# Substitutions in a nanobody against a phage helix-turn-helix protein

The target was a helix-turn-helix DNA binding domain protein from an unclassified Caudoviricetes phage, possibly one domain of a longer chain. All structures and outcomes here were computed by structure prediction rather than measured, and real binding may differ.

Target sequence: MANLNGENYVRMTPKLTHEQLEAIKSLREWKYTNLFYHMKHHGDWSQELKSLNSLSQDDILYVLVTGEYELEVDDYEAYLMGRVAHYKHVWNSFNDGGAKECMVAMDRALKRYRKFKTEEES

Starting nanobody: QVQLVESGGGLVQAGGSLRLSCAASGRTSSINETGWFRQAPGKEREIVGAINRYIPKTYYADSVRGRVTISRDYAQNTVYLQMNSLKPEDTAVYYCAAMGDLYEDEDPEPSLFDYWGQGTQVTVSS

The predicted pose of the binder on its target:
């Protein structure tokens, strides 16, 4: 895969929001015939799959086939993810029930923040 | 397995309106299309309309076109059938049905639907 000047074409790894990642994950459970049926209507996704409309078909298929993507998160989202991971580590390493409760609270905050961002962008 | 439960049926005067609900439970992720069917006494079960779960694609039978609207609420896993300008000929048992496998360019027919509710009676008095 080289251009006319001998340069290799490099496919860019798709950048996904969390919502887009969750939507693509749900597609992994579909029969291929149902997937291809709906891909013919790409651009018209609704409800829980609406976030796919901002991705190209090539990007969706690349992620489905390879599992490769870059997760695009803002600073606050990354902070919350970091807090969830921290408390999960403490709970797992030290069997700390207080850490489990903190992990659950931070995870709830993260989910609430992601829902807020989705509603703001719609 | 998917379970479908209809509600909202009843007795209504001709010219009236009624909204039916179809609540889905179980493995609802296997549903790609939900349809409404009806069966009057002594007649075959017939399509009223259908709606795709993931794209804005709908189908309405000619006999009800312009008088019914299918809508959905994904948060509640519920599909609605709004019926207006009801006629005595609309008297039937109304069934909700769900299709797991989609077929290219085919009109909805009962044989394509994998899951069925028990039905709800709609009676339109003259």
């Amino acid at each position: 895969m080289a251009n006319l000047n001998g340069e290799n074409y490099v496919r860019m790894t798709p950048k996904l929001t969390h919502e887009q990642l969750e939507a693509i994950k749900s597609l992994r459970e579909w029969k291929y015939t149902n997937l291809f049926y709906h891909m013919k209507h790409h651009g018209d996704w609704s409800q829980e799959l609406k976030s796919l409309n901002s991705l190209s078909q090539d990007d969706i298929l690349y992620v489905l086939v390879t599992g490769e993507y870059e997760l695009e998160v803002d600073d606050y989202e990354a902070y919350l993810m970091g807090r969830v991971a921290h408390y999960k580590h403490v709970w797992n390493s030290f069997n700390d029930g207080g850490a489990k409760e903190c992990m659950v609270a931070m995870d709830r905050a993260l989910k609430r923040y992601r829902k807020f961002k989705t509603e703001e962008e719609s | 397995q998917v379970q479908l439960v209809e509600s909202g049926g009843g007795l209504v005067q001709a010219g009236g309106s009624l909204r039916l609900s179809c609540a889905a439970s179980g493995r609802t992720s296997s549903i790609n299309e939900t349809g409404w069917f009806r069966q009057a006494p002594g007649k075959e079960r017939e399509i009223v309309g259908a709606i795709n779960r993931y794209i804005p694609k709908t189908y309405y039978a000619d006999s009800v076109r312009g008088r019914v609207t299918i809508s959905r609420d994904y948060a509640q896993n519920t599909v609605y059938l709004q019926m207006n300008s009801l006629k005595p000929e609309d008297t039937a048992v109304y069934y909700c049905a769900a299709m797991g496998d989609l077929y290219e360019d085919e009109d909805p027919e009962p044989s394509l639907f994998d899951y069925w509710g028990q039905g709800t009676q709609v009676t339109v008095s003259s």

The starting design could not be placed reliably on the target. Each variant was built on, and compared with, the parent, meaning the best design up to that point. Residues are numbered sequentially along each chain, not by an antibody scheme.

## 1. E33A

The substitution removed an acidic side chain from the binder's CDR1, where E33 had no assignable contacts.

Variant E33A was predicted to lower affinity. It too lacked a reliable placement, so no contact explained the decline, and it was discarded.

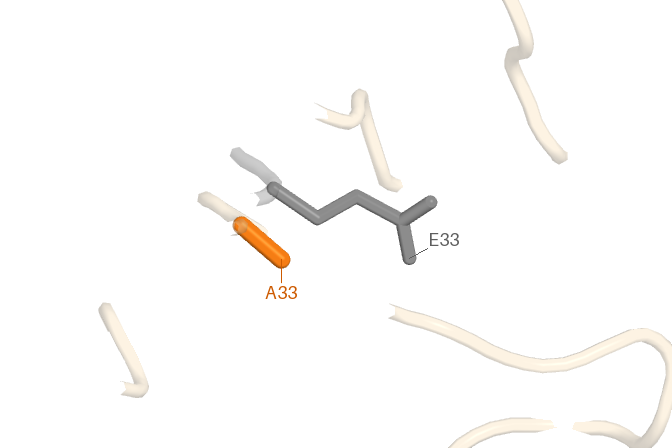
E33A, with no target residue near enough to draw; close-ups show the old side chain in gray, the new one in orange and target residues in blue. In every panel, a dashed line is a polar contact in that particular model; the text counts only contacts that most of the models share.

## 2. Y54F, L102I, Y103F

These substitutions removed hydroxyls from binder Y54 in CDR2 and Y103 in CDR3, and moved the side-chain branch of CDR3 residue L102. None of the three had established contacts.

In this variant, modelled recognition of the target was poorer. Its position remained uncertain, and the loss could not be assigned to any one substitution. The starting design stayed the parent.

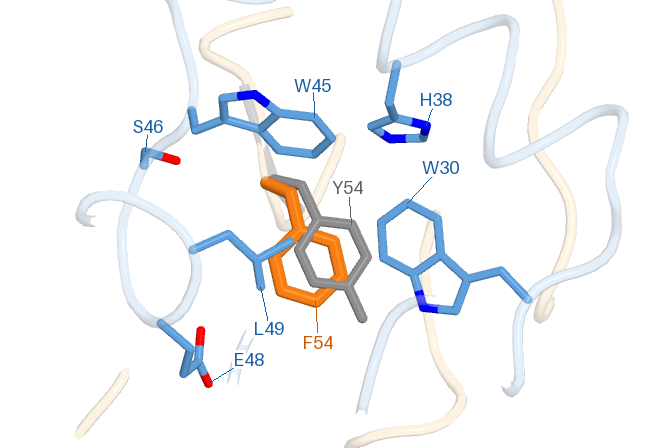
Y54F with target W30, H38, W45, S46, E48 and L49.

## 3. Y54D, G100V, D101Y

An acid replaced the binder's CDR2 tyrosine, while in CDR3 a glycine became valine and an aspartate became tyrosine. The old residues had no known partners on the target.

Here the substitutions lowered predicted binding. Again no dependable complex emerged to suggest why, and the parent was kept.

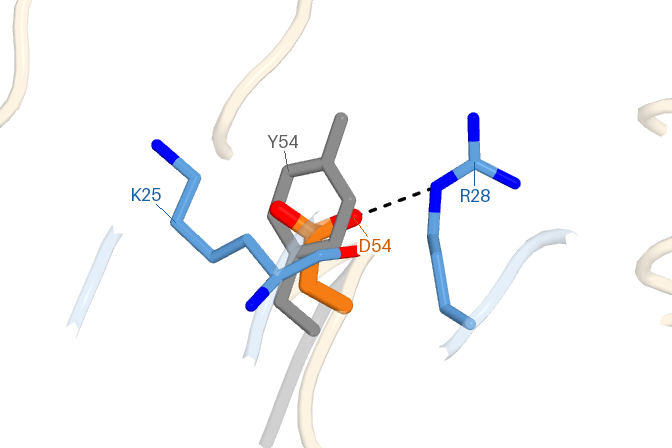
Y54D with target K25 and R28, the old binder laid onto the new pose.

## 4. L102I

Binder L102 in CDR3, still without defined contacts, was exchanged for its isomer with no other change.

Carrying L102I, the binder was predicted to bind better than the parent, and it now took up a defined position. The I102 backbone hydrogen-bonded to target N34, and the residue rested against Y37 and H38 on the same helix. Nearby, the binder's CDR2 reached that helix and the loop after it.

Isoleucine branches closer to the backbone than leucine, which may have steadied CDR3 or fitted those rings better. The same substitution had been part of variant 2, so Y54F, Y103F or both apparently cancelled its benefit there. L102I was carried forward.

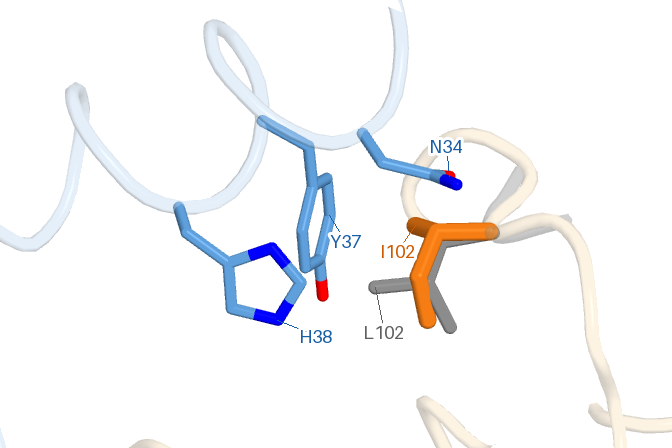
L102I with target N34, Y37 and H38.

## 5. N32I, I55E, D101T

In the parent, binder N32 in CDR1 touched target H38, and I55 in CDR2 lay against H38, H41 and W45. Binder D101 formed a salt bridge with target K31.

This variant was computed to underperform the parent by a wide margin, and it lost the defined placement. Putting a charge among aromatic rings and removing the partner of K31 were both plausible costs, though they could not be separated. It was set aside.

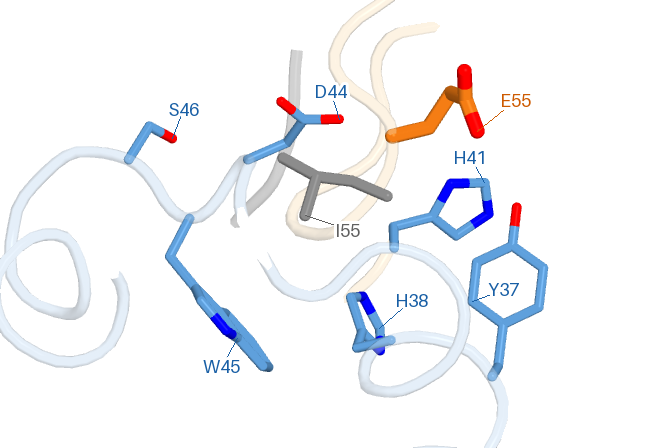
I55E with target Y37, H38, H41, D44, W45 and S46, the variant laid onto the earlier design's pose.

## 6. I55F, I102Y

Two binder isoleucines became aromatic. I55 had contacted target H38, H41 and W45, while I102 had met Y37 and H38 and made the backbone bond to N34.

The predicted result was a much worse binder, with no trustworthy orientation on the target. One or both rings may have been too bulky for the space the isoleucines filled. The parent stood.

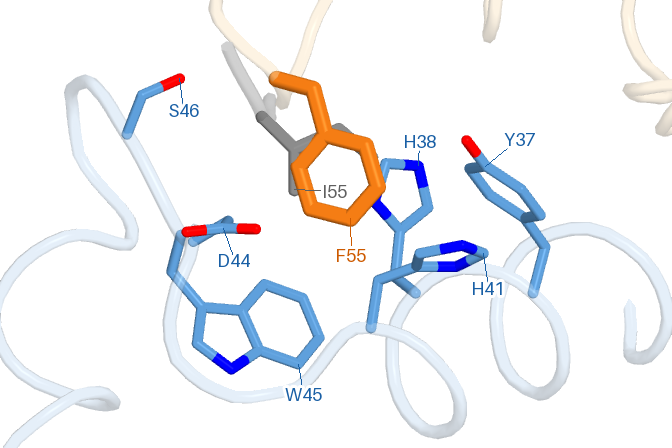
I55F with target Y37, H38, H41, D44, W45 and S46.

## 7. D101E, Y103F

Binder D101, the salt-bridge partner of target K31, was lengthened by one methylene. Binder Y103, which only grazed target Y37, lost its hydroxyl.

The variant was predicted to lower affinity sharply, and its placement became uncertain. The parent's contacts did not explain this, since the charge was preserved and Y103 had touched so little. The pair was not adopted.

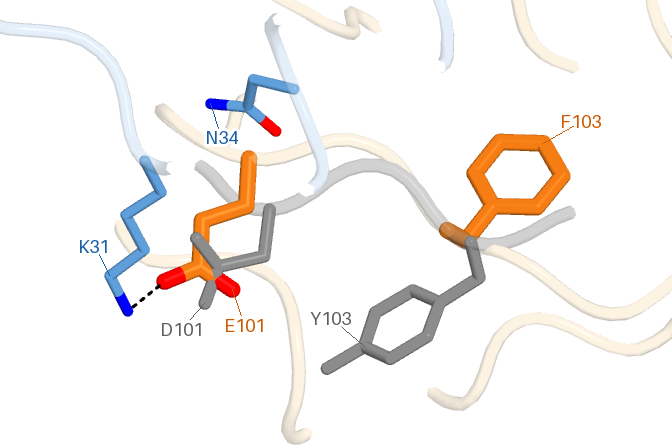
D101E and Y103F with target K31 and N34.

## 8. Y54L, I55L, I102L

Three binder residues became leucine. Y54 had lain against target W30, H38, W45 and L49 and made two hydrogen bonds with S46, one of them between backbones. I55 had met H38, H41 and W45, and I102 had met N34, Y37 and H38.

In this variant, modelled recognition was far poorer, and no clear binding mode remained. Undoing L102I probably contributed, and the two CDR2 changes may have added to the loss. The parent was retained.

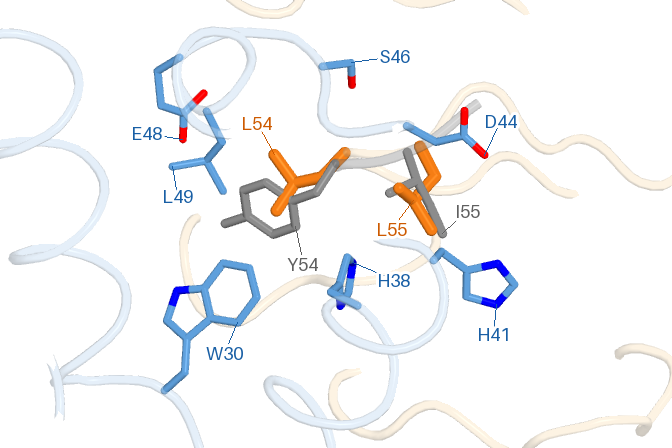
Y54L and I55L with target W30, H38, H41, D44, S46, E48 and L49.

## 9. I55L

This variant changed only binder I55, the CDR2 residue set against target H38, H41 and W45.

Here I55L lowered predicted binding, and the complex could no longer be modelled reliably. Leucine matches isoleucine in size and is similarly hydrophobic, so the position seemed to depend on side-chain shape. That reading also fitted the earlier variants with glutamate or phenylalanine there. I55 was kept.

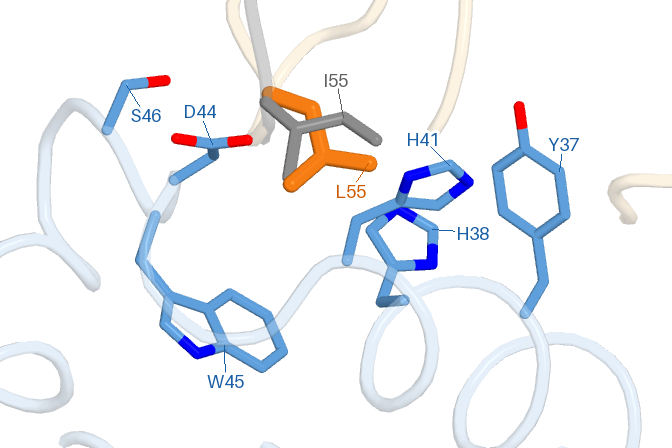
I55L with target Y37, H38, H41, D44, W45 and S46.

## 10. Y54A

Binder Y54 was cut back to a methyl group. It had touched target W30, H38, W45 and L49 and hydrogen-bonded with S46.

Carrying Y54A, the binder was expected to bind worse than the parent, and it had no settled position. Alanine still has a backbone able to hydrogen-bond, so the loss more likely came from removing the broad ring from a largely hydrophobic patch. Y54 stayed.

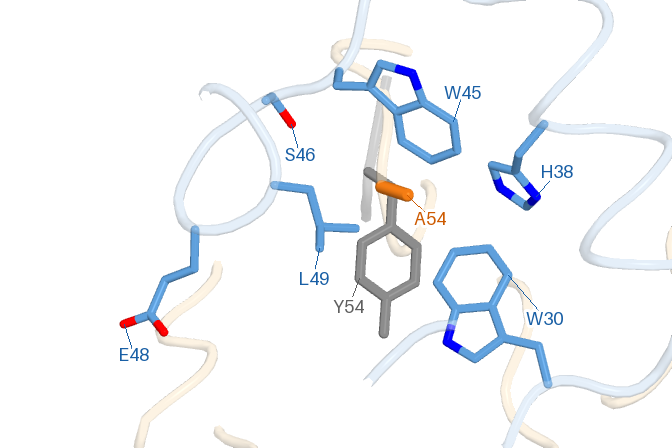
Y54A with target W30, H38, W45, S46, E48 and L49.

## 11. N52Y, K57M, I102W

In the binder's CDR2, N52 had hydrogen-bonded to target H38 and K57 to Y37. The third substitution put tryptophan in place of I102, beside target N34, Y37 and H38.

This variant fell far short of the parent in computed binding and could not be positioned with confidence. It altered two hydrogen-bonding side chains and added bulk against the helix, any of which could have been responsible. It was dropped.

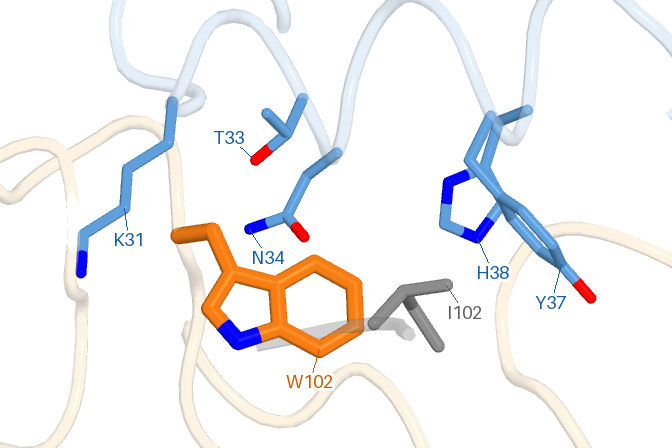
I102W with target K31, T33, N34, Y37 and H38, the variant laid onto the earlier design's pose.

## 12. N52K, I55V, Y103F

Binder N52, bonded to target H38, became a long, positive lysine. I55, against H38, H41 and W45, lost one carbon, and Y103, at the edge of target Y37, lost its hydroxyl.

The prediction was a worse binder, again without a dependable placement. Lysine may have been a poor partner for the histidine, or valine too short for the surrounding rings, but no substitution was isolated. The parent was unchanged.

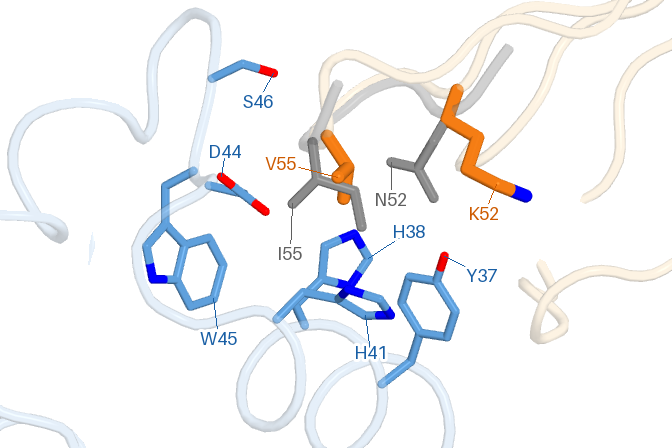
I55V and N52K with target Y37, H38, H41, D44, W45 and S46.

## 13. P56V, K57L, I102V

Binder P56 in CDR2 had rested on target D44, and K57 had hydrogen-bonded to Y37. I102, next to target N34, Y37 and H38, was shortened to valine.

The variant was predicted to reduce affinity greatly, and the defined pose disappeared. Leucine could not replace the lysine's side-chain hydrogen bond, and valine offered the helix less surface than isoleucine. These remained possible causes only, and nothing was carried forward.

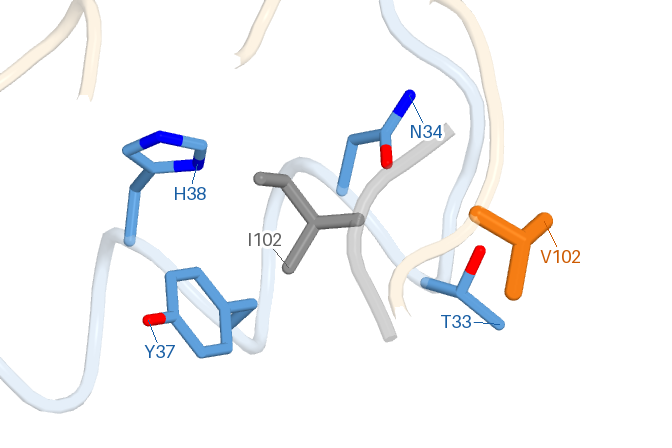
I102V with target T33, N34, Y37 and H38, the variant laid onto the earlier design's pose.

## 14. N32F, D101E

Binder N32 in CDR1, which touched only target H38, became aromatic. Binder D101, paired with target K31, became the longer acid.

In this variant, modelled recognition of the target was far better. F32 spread across target W30, N34 and H38. E101 kept the K31 salt bridge and also touched and hydrogen-bonded to T33. Elsewhere, binder Y54 and I102 lost contact with H38, and I55 with W45.

The ring probably covered the target's aromatic surface more fully, while glutamate's reach let it serve two partners. D101E had also been in variant 7, so that loss apparently reflected Y103F or the absence of F32. Neither N32F nor D101E was tested alone, and both entered the new parent.

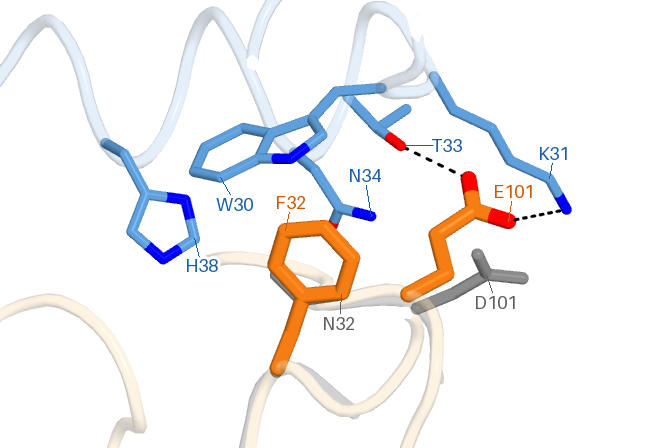
D101E and N32F with target W30, K31, T33, N34 and H38.

## 15. T34D, P56T, G100V

Binder T34 in CDR1 had no persistent target contact. Binder P56 rested on target D44, and G100 in CDR3 made a backbone hydrogen bond to target N34.

Here the substitutions raised predicted binding. T56 formed a backbone-to-backbone hydrogen bond with D44, and neighbouring I55 gained contact with D44 and regained W45. V100 kept the bond to N34, while binder D34 still had no steady partner.

Unlike proline, threonine has a backbone NH to donate, which may have drawn CDR2 closer to the target loop. The credit could not be divided, however, and all three were carried forward.

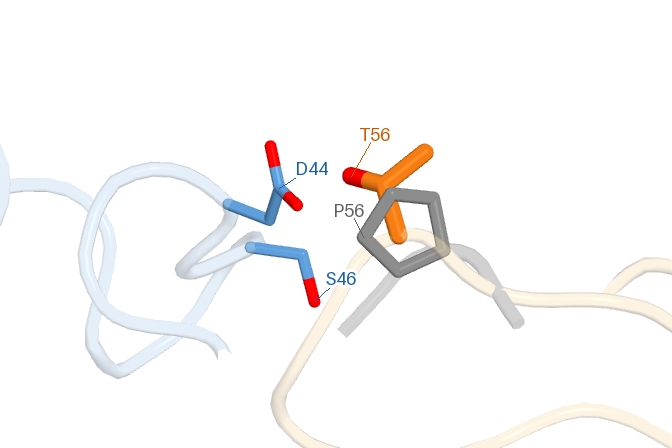
P56T with target D44 and S46.

## 16. V100T

Binder V100, whose backbone bonded to target N34, was replaced by a polar residue of similar shape.

Carrying V100T, the binder was predicted to bind about as well as the parent. T100 made the same bond, as glycine had, suggesting that the contact depended little on the side chain. With no clear gain, V100 was retained.

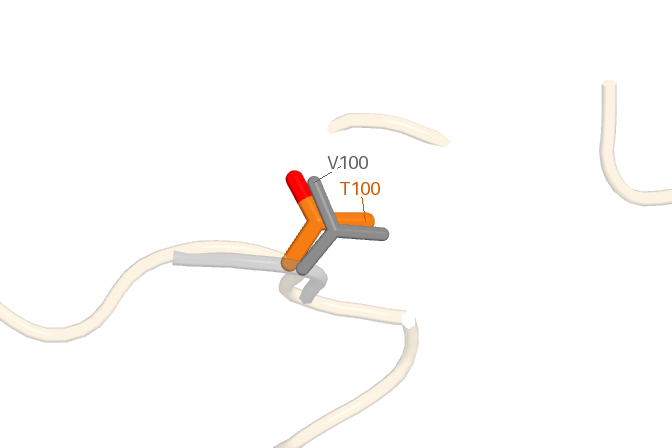
V100T, with no target residue close enough to draw.

## 17. F32W, Y103T

Binder F32, lying across target W30, N34 and H38, was enlarged. Binder Y103, which in this parent rested against target T33, was made smaller.

This variant was computed to underperform the parent heavily. W32 kept the same three partners, but T103 only brushed Y37. Binder V100 lost its bond to N34, and E101 lost both its hydrogen bond and its contact with T33.

The losses clustered in CDR3, suggesting that Y103 had supported that loop, although the larger W32 could also have displaced it. The parent was kept.

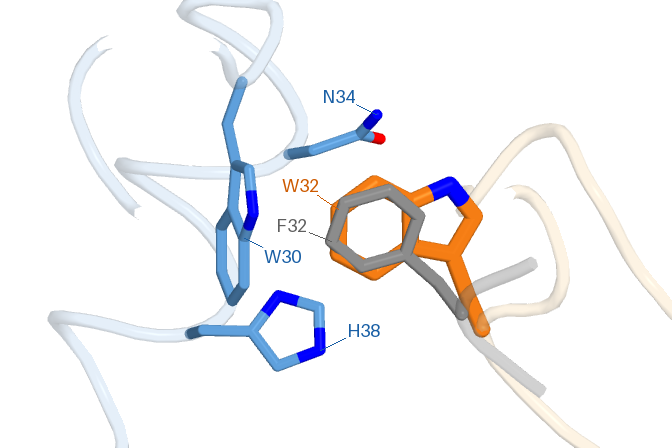
F32W with target W30, N34 and H38.

## The best design and what the target favors

Variant 15 was the best overall, carrying N32F, T34D, P56T, G100V, D101E and L102I. It was predicted to bind far better than the start, with moderate confidence in the interface.

Final nanobody: QVQLVESGGGLVQAGGSLRLSCAASGRTSSIFEDGWFRQAPGKEREIVGAINRYITKTYYADSVRGRVTISRDYAQNTVYLQMNSLKPEDTAVYYCAAMVEIYEDEDPEPSLFDYWGQGTQVTVSS

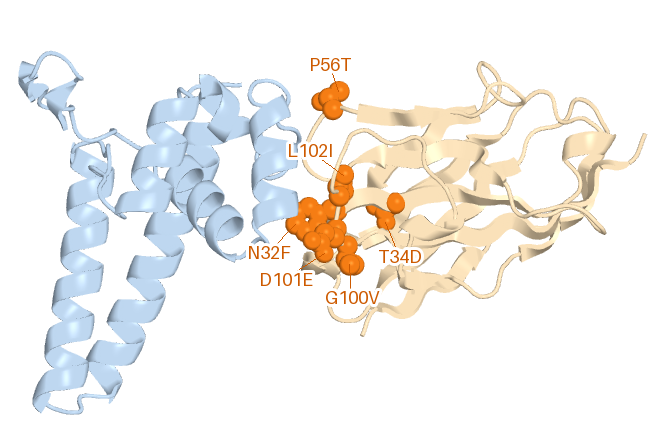
The whole final complex, target pale blue and binder pale orange, with side chains that differ from the start as orange spheres.

The predictions favored a binder covering the target's helical face from T33 to H41 and the loops on either side. On the aromatic surface, they favored phenylalanine at binder position 32, against W30, N34 and H38, and tyrosine at 54, against W30 and L49 with backbone bonds to S46. Isoleucine was preferred at 55, against H38, H41, D44 and W45, and at 102, against Y37. Leucine was predicted to bind worse at both.

Polar contacts surrounded this core. Binder E101 and E104 formed salt bridges with target K31 and K40, while N52 hydrogen-bonded to H38 and D105 to Y37. Backbone bonds joined binder T56 to D44, and V100 and I102 to N34, with threonine serving about as well at 100. Binder Y103 rested on T33 and framework Y74 on E48. E104, D105 and Y74 were never varied.

The predictions argued against removing the ring at 54 or swapping either isoleucine, even for a close relative. Replacing N52, K57 or Y103 also accompanied poorer predicted binding every time, though only in combination with other substitutions.